Q: How does a binder grip a sheet where greasy side chains lie among charged ones, with a loop and helices alongside? Covering such a surface means displacing water from both kinds. The target is the UPF0145 protein FA014_13225, and the binder is a 64-residue miniprotein with two helices.

Target: MIVVTSNEIPGYRIQAVLGEVMGLTVRSTNIGANFTAGFRSIGGGEIPEYTKIMYESRHEVMRRMTEEAAQRGANAIVAMRFDTDSIGQFSEVCAYGTAVIAEPIPGGEPGATGQSAQIAAQQPGR

Starting binder: MEFFFFADGETSEARERFIERMSERNLAELVEQFDDMTPSEREEAHKQIYELVKRRFERRFRAQ

A model of the two together, with the target as the first chain:
């Protein structure tokens, strides 16, 4: 599935807009076995396991967002954004965008790119 | 069950139901991470998770 942060996909025509899709997770940044204390920064340093949690969350929200898009019949997502929020020890990570049906523009047509022309030549019909 | 489609002026009932379902899903995942959460801790975590999810949806609907 094509995922871009722009409103358009160079070399593609958007044929249908299928609506907004989202993947969202909330995770604790507490890496200990016990929930009670939450996590505290000591000396203002970064906590390495927090980086792993954020990395895994990024992959998961992408997966959830693209799964929703695919279930609607989309082949692309445009205007994709990541965003985060937090309250206390909880971190919310979100990916969202507009699910669309996009088709490669054939070579020799306005807006075609070298890549889109090659893909259109390999795929039947628009 | 996780699909949400919101047109302009979409109902607050549909939004609230989705916020609740997303909050409950994320709470369940949290409970799996920590084997020792008390019912009181789960309730407090649920409130904070709900607020995060709600803020996410309020930002998006206000932007439309």
């Amino acid at each position: 599935m094509i995922v871009v942060t722009s409103n358009e996909i160079p070399g593609y025509r958007i044929q249908a807009v299928l609506g907004e899709v989202m993947g969202l997770t909330v995770r604790s940044t507490n890496i200990g076995a016990n929930f009670t204390a939450g996590f505290r920064s000591i000396g203002g340093g970064e906590i390495p396991e927090y980086t792993k949690i954020m990395y895994e969350s990024r992959h998961e929200v992408m997966r959830r967002m693209t799964e929703e898009a695919a279930q609607r019949g989309a082949n692309a997502i445009v205007a994709m954004r990541f965003d985060t929020d937090s309250i206390g020890q909880f971190s919310e990570v979100c990916a969202y965008g507009t699910a669309v049906i996009a088709e490669p523009i054939p070579g020799g047509e306005p807006g075609a790119t070298g890549q889109s022309a090659q893909i259109a030549a390999q795929q039947p019909g628009r | 069950m996780e699909f949400f489609f919101f047109a302009d002026g979409e109902t607050s009932e549909a939004r609230e139901r989705f916020i609740e379902r997303m909050s409950e899903r994320n709470l369940a995942e949290l409970v799996e991470q920590f084997d020792d959460m008390t019912p009181s801790e789960r309730e407090e975590a649920h409130k904070q998770i709900y607020e995060l999810v709600k803020r996410r949806f309020e930002r998006r609907f206000r932007a439309q």

A: In general, it has to match shape while leaving buried polar groups a partner. All the structures here are computer predictions, and the outcomes are calculated from their interfaces, not measured. Each step mutates the parent, meaning the best binder so far, and is compared with it.

Q: The first step is I49V with R55N, in helix 2. I49 touches target V26, while R55 pairs with target D85 and rests on I87. Is computed binding worse or better?

A: Neither; predicted binding is about unchanged, and the parent stays. V49 still reaches target V26, but N55 has no lasting contact. That salt bridge seems dispensable here.

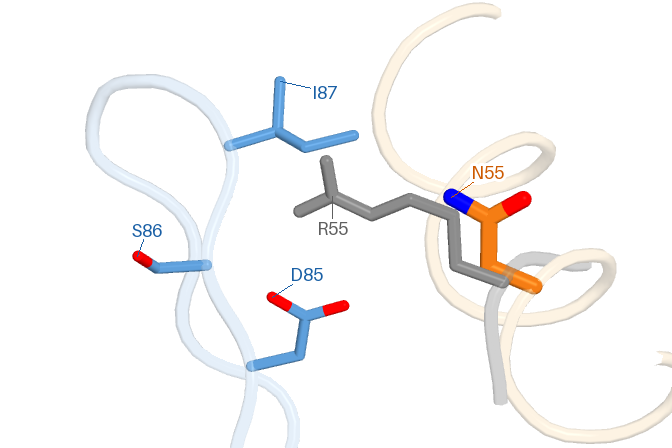
R55N beside target D85, S86 and I87, with the old side chain gray, the new one orange and target residues blue. Only one of the repeated predictions is pictured each time, with dashes for its possible hydrogen bonds; the text follows the consensus of the predictions, so the two can differ.

Q: Are R17E and F34N predicted to make it bind better? R17, in helix 1, has no regular partner. F34, in the loop between the helices, lies against target S28, N30, A33, N34 and F35.

A: No, it is predicted to bind worse, so both are dropped. No reliable bound arrangement emerges. A small amide probably cannot replace the ring's broad surface, though R17E may contribute.

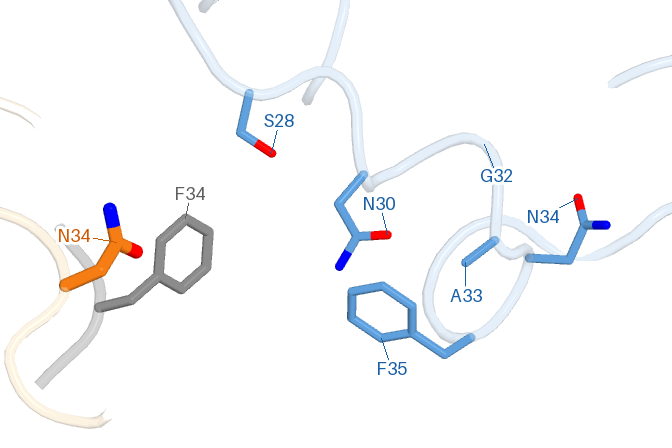
F34N among target S28, N30 and G32 to F35.

Q: Does modelled binding rise after F3P and Q48I? F3, in the N-terminal loop, holds nothing steadily; Q48, in helix 2, meets target I87 and F90.

A: Yes, it rises in the prediction, and this becomes the parent. I48 keeps the same neighbors, P3 stays free, and binder D35 gains a backbone hydrogen bond with target A33. Isoleucine plausibly suits that greasy patch better than glutamine, but neither mutation is tested alone.

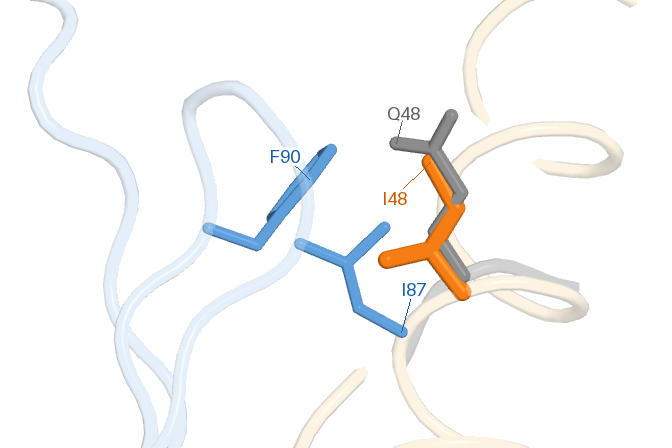
Q48I beside target I87 and F90.

Q: Are F57L and R60N expected to weaken or strengthen the grip? Late in helix 2, F57 touches target M22 and R60 forms a salt bridge with target E20.

A: They weaken the predicted grip greatly, and are discarded. The binder cannot be placed with confidence. Shrinking a nonpolar contact while removing a charge pair may loosen this end of the helix.

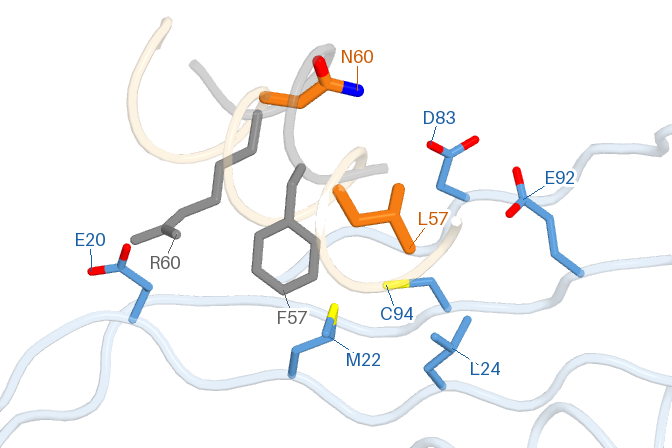
F57L and R60N near target E20, M22 and L24.

Q: Do G9V and L30V improve or worsen predicted binding? Loop residue G9 has no steady partner; L30, in helix 1, touches target S28 and F90.

A: They improve computed binding, and both carry forward. V30 meets target R27 and F90. V9 stays unengaged, but nearby binder F5, F6 and D8 now reach target E68, M22 and R72, respectively. Replacing flexible glycine may steady that loop, or the smaller V30 may let the binder settle differently.

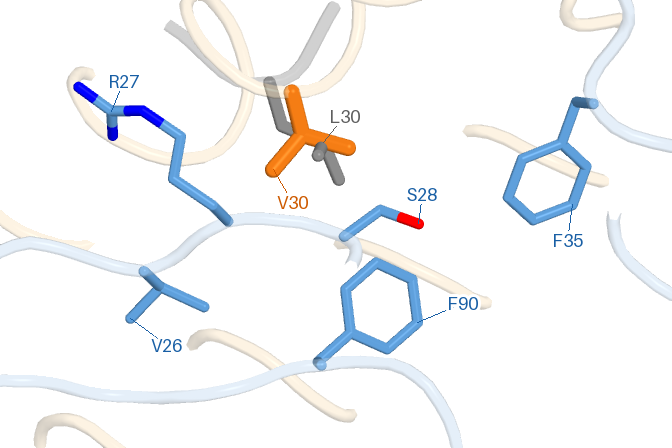
L30V near target R27, S28 and F90.

Q: Does the P3D, L52Y variant gain or lose predicted affinity? P3 has no stable contact, while L52, in helix 2, nestles among target D85, S86, I87, F90 and E92.

A: It is expected to lose a great deal, so the parent stands. There is no dependable complex to inspect, but tyrosine may be too bulky for that spot.

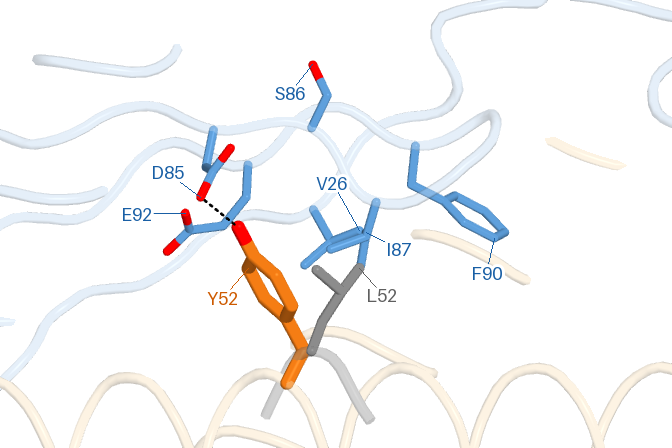
L52Y among target D85, S86, I87, F90 and E92.

Q: Is modelled binding worse or better with L52E, at that same spot, plus A7R, where the loop's alanine touches target G19?

A: Far worse in the prediction; neither is kept. No clear binding position emerges. Glutamate would probably be repelled by target D85 and E92. Both replacements at 52 suggest a need for leucine's size and greasiness, although each comes with another mutation.

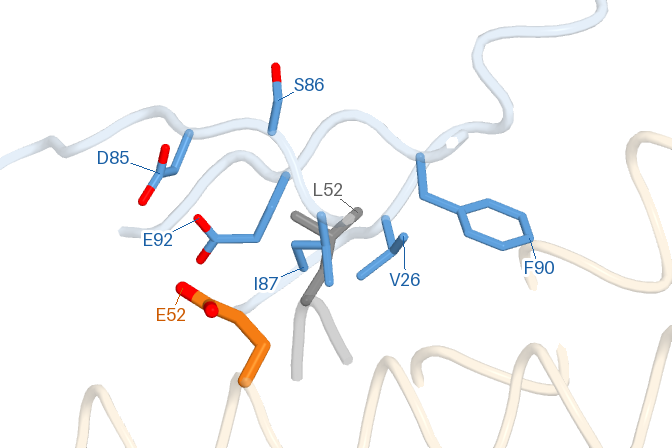
L52E near target D85, I87, F90 and E92.

Q: Are D36M and R56W expected to make it bind better? Loop residue D36 touches target N34 and hydrogen-bonds to the target's F35 backbone. R56, in helix 2, lies over target M22, L24 and C94 and pairs with target D83 and E92.

A: No, modelled binding stays about the same, and the parent is kept. M36 only grazes the target. W56 covers much of arginine's patch plus target Y96, while binder R59 takes up the salt bridges to target D83 and E92. Gains may offset losses.

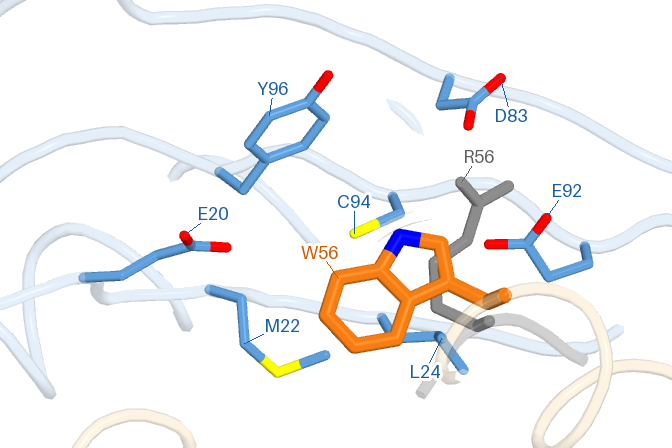
R56W among target M22, L24, D83, E92, C94 and Y96.

Q: Does computed binding rise after M37R, I48F and R60Y? M37, in the connecting loop, touches target F35, and I48 meets target I87 and F90. R60 pairs with target E20 and rests on target M22 and Y96.

A: No, predicted binding falls sharply, and all are dropped. Without a trustworthy complex, the cause could be charge beside a ring, crowding at 48 or the lost salt bridge.

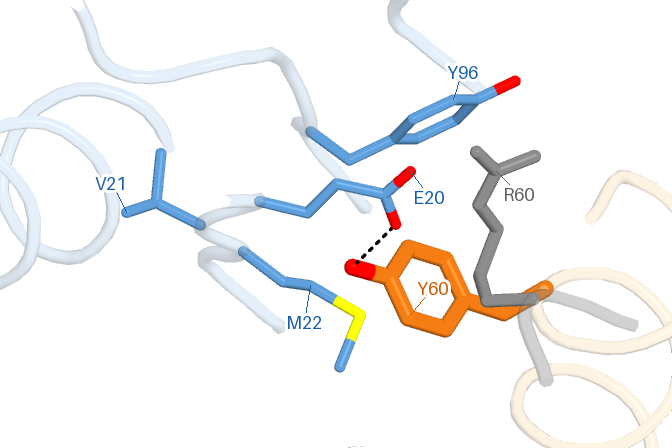
R60Y beside target E20, V21, M22 and Y96.

Q: Does I49W alone weaken or strengthen the predicted grip? The isoleucine sits against target V26.

A: It greatly weakens the computed grip, so I49 stays. The binder finds no convincing seat. Since valine is tolerated, the space probably fits a small branched side chain but not an indole.

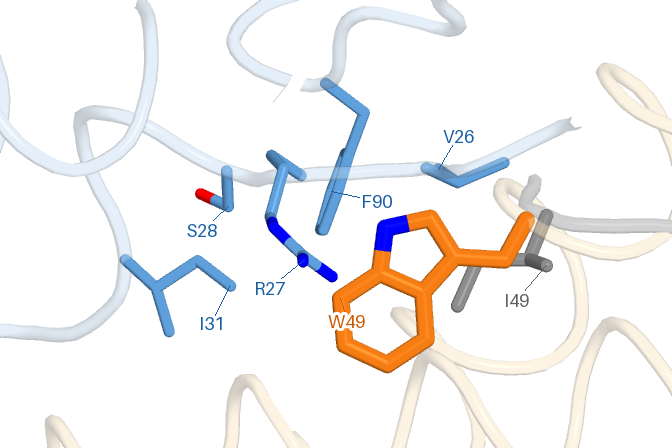
I49W near target V26, R27, S28 and F90.

Q: Is D35Y expected to improve or worsen binding? This loop aspartate hydrogen-bonds to target A33, backbone to backbone.

A: It improves predicted binding and joins the parent. Y35 keeps that bond and also leans on target A33. The added packing likely helps, perhaps by sheltering the bond from water.

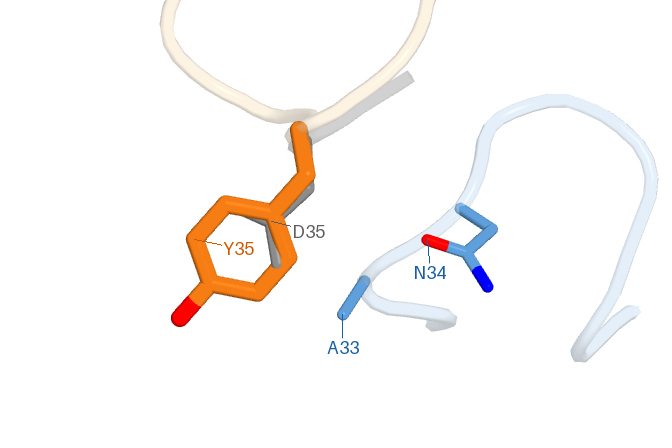
D35Y beside target A33 and N34.

Q: Does the M22R, F34I, R59K variant gain or lose computed affinity? The binder's M22, in helix 1, touches target L24. F34 fits against the target loop around A33, and R59, in helix 2, pairs with target D85.

A: It loses heavily in predicted affinity and is set aside. Its placement is uncertain. Lysine preserves the charge, so the missing ring or the new charge beside target L24 seems the likelier cause.

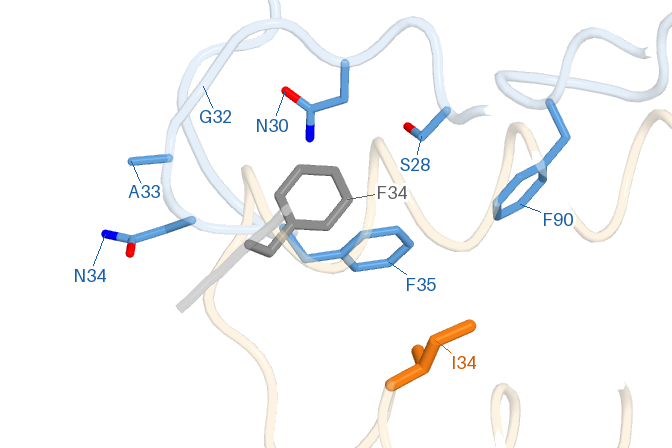
F34I, overlaid on the parent's pose, near target S28, N30, G32 to F35 and F90.

Q: Is modelled binding worse or better with N26A? N26, in helix 1, touches target T25 and V26 and hydrogen-bonds to the latter's backbone.

A: Worse, by the prediction, so the parent stays. A26 still touches target V26, now joined by binder V30, but the hydrogen bond goes. Binder R25 and E29 also lose packing against target R64 and R27, respectively. The strand's lost polar link, with nothing replacing it, may explain the drop.

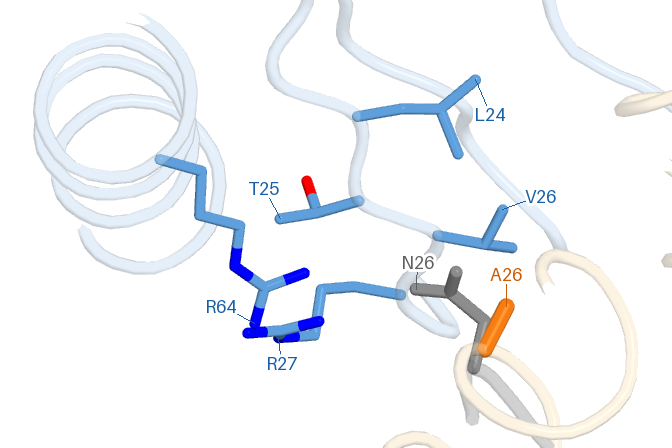
N26A beside target T25, V26, R27 and R64.

Q: Are Q33R, F34Y and A45G expected to make it bind better? Q33, ending helix 1, touches target R27 and bonds to the target's S28 backbone. F34 lies against the target loop, and A45, in helix 2, meets target F90.

A: No, it is predicted to bind far worse, and none is kept. The binder sits differently: R33 and G45 lose steady contact, and Y34 meets target F90 instead. Even an added hydroxyl may disturb the loop's fit, but the three effects cannot be separated.

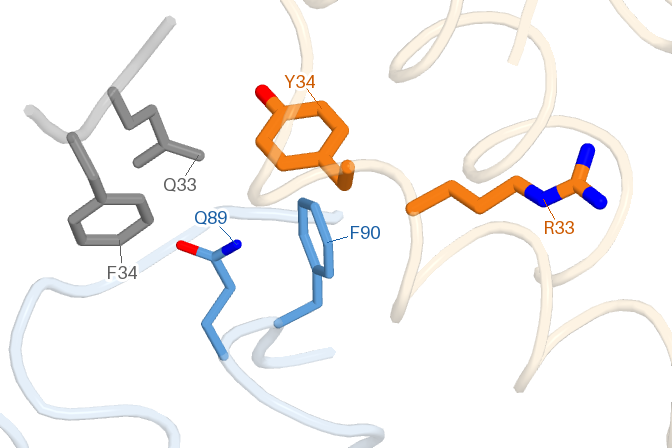
F34Y and Q33R near target Q89 and F90, with the old binder overlaid on the new pose.

Q: Does predicted binding rise after N26K and R55N? N26 bonds to the backbone of target V26; R55 engages target D85 and I87.

A: No, it falls steeply in the model, and the parent remains. No credible complex forms. R55N is tolerated in the first step, so suspicion falls on lysine, which would bring positive charge near target R27 and R64.

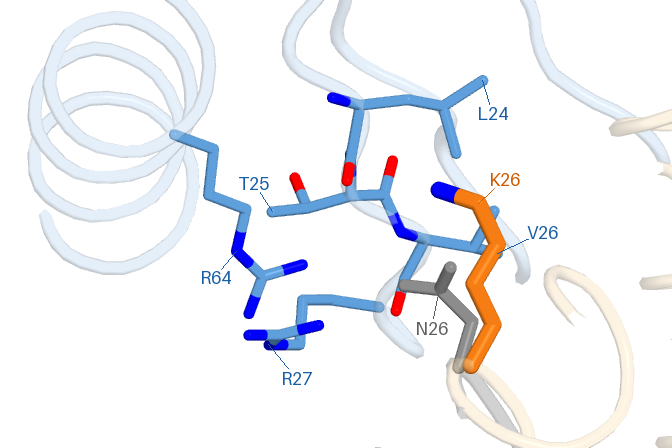
N26K, overlaid on the parent's pose, near target T25, V26, R27 and R64.

Q: Do F5L and F18Y weaken or strengthen the modelled grip? Loop residue F5 touches target E20, E68 and R72; F18, in helix 1, has no regular contact.

A: Neither; the predicted grip is essentially unchanged, and the parent is retained. L5 lies against target E68, Q71 and R72, and Y18 hydrogen-bonds to target E68. That bond may do little more than replace bonds to water.

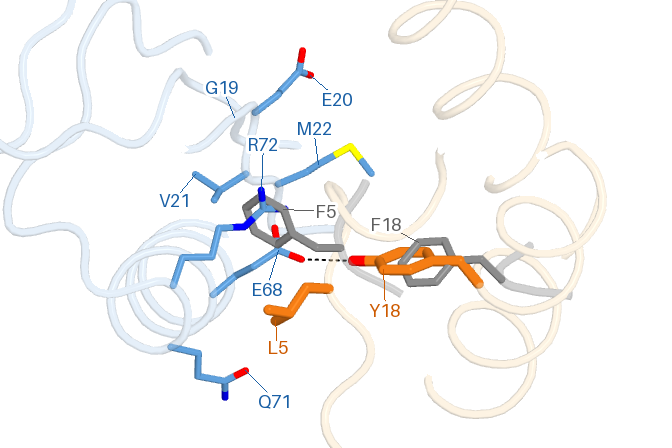
F5L and F18Y near target E20, E68, Q71 and R72.

Q: Do F18Y, N26A and E29D together improve or worsen predicted binding? F18 is unengaged, N26 bonds to target V26, and E29, also in helix 1, pairs with target R27 and R64.

A: They improve modelled binding, and all enter the parent. D29 keeps the salt bridge to target R64 and gains a hydrogen bond to target T25 and a backbone one to target R27. A26 touches target V26, and Y18 only brushes target M22 and E68. The shorter acid may restore the polar link that N26A alone loses, though E29D is not isolated.

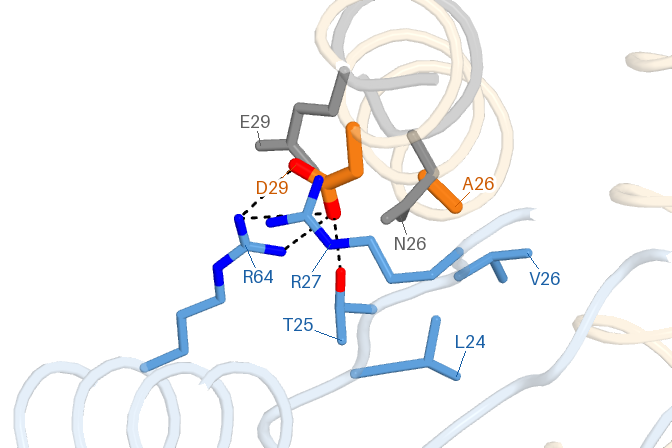
E29D and N26A beside target T25, V26, R27 and R64.

Q: Is the M1S, M22Q variant expected to gain or lose affinity? The binder's terminal M1 has no lasting contact, and its M22 now only skims target L24.

A: It gains predicted affinity and becomes the parent. Neither new residue holds the target steadily. Binder F57 gains packing on target M22 and L24, while some contacts from binder A7, V53 and R56 are lost. These shifts do not clearly explain the gain.

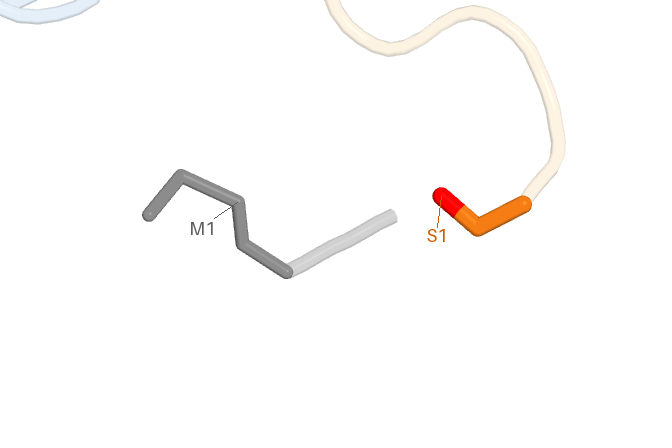
M1S, with the old binder overlaid on the new pose and no target residue near enough to draw.

Q: Which design is best overall?

A: That last parent, predicted to bind far better than the start. It carries M1S, F3P, G9V, F18Y, M22Q, N26A, E29D, L30V, D35Y and Q48I.

Final binder: SEPFFFADVETSEARERYIERQSERALADVVEQFYDMTPSEREEAHKIIYELVKRRFERRFRAQ

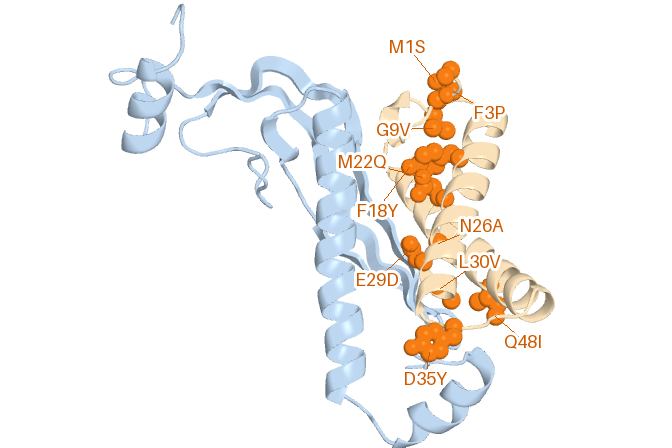
The final complex, with the target pale blue, the binder pale orange and side chains changed from the start as orange spheres.

Q: What does this target want from a binder?

A: The predictions favor compact nonpolar side chains at binder positions 30, 48, 49 and 52, over target V26, I87 and F90. They favor phenylalanine at 34 and tyrosine at 35 against the target loop, and F57 over target M22 and L24.

Around that center, they favor polar partners: binder D29 for target T25, R27 and R64, and binder R60 for target E20. Binder R55 and R56 also meet acids but appear more replaceable.

They disfavor tryptophan at 49, and alanine at 26 without a substitute polar link. Less certainly, because the mutations come in combinations, they argue against bulk or negative charge at 52, lysine at 26, and replacing binder F34, F57 or R60.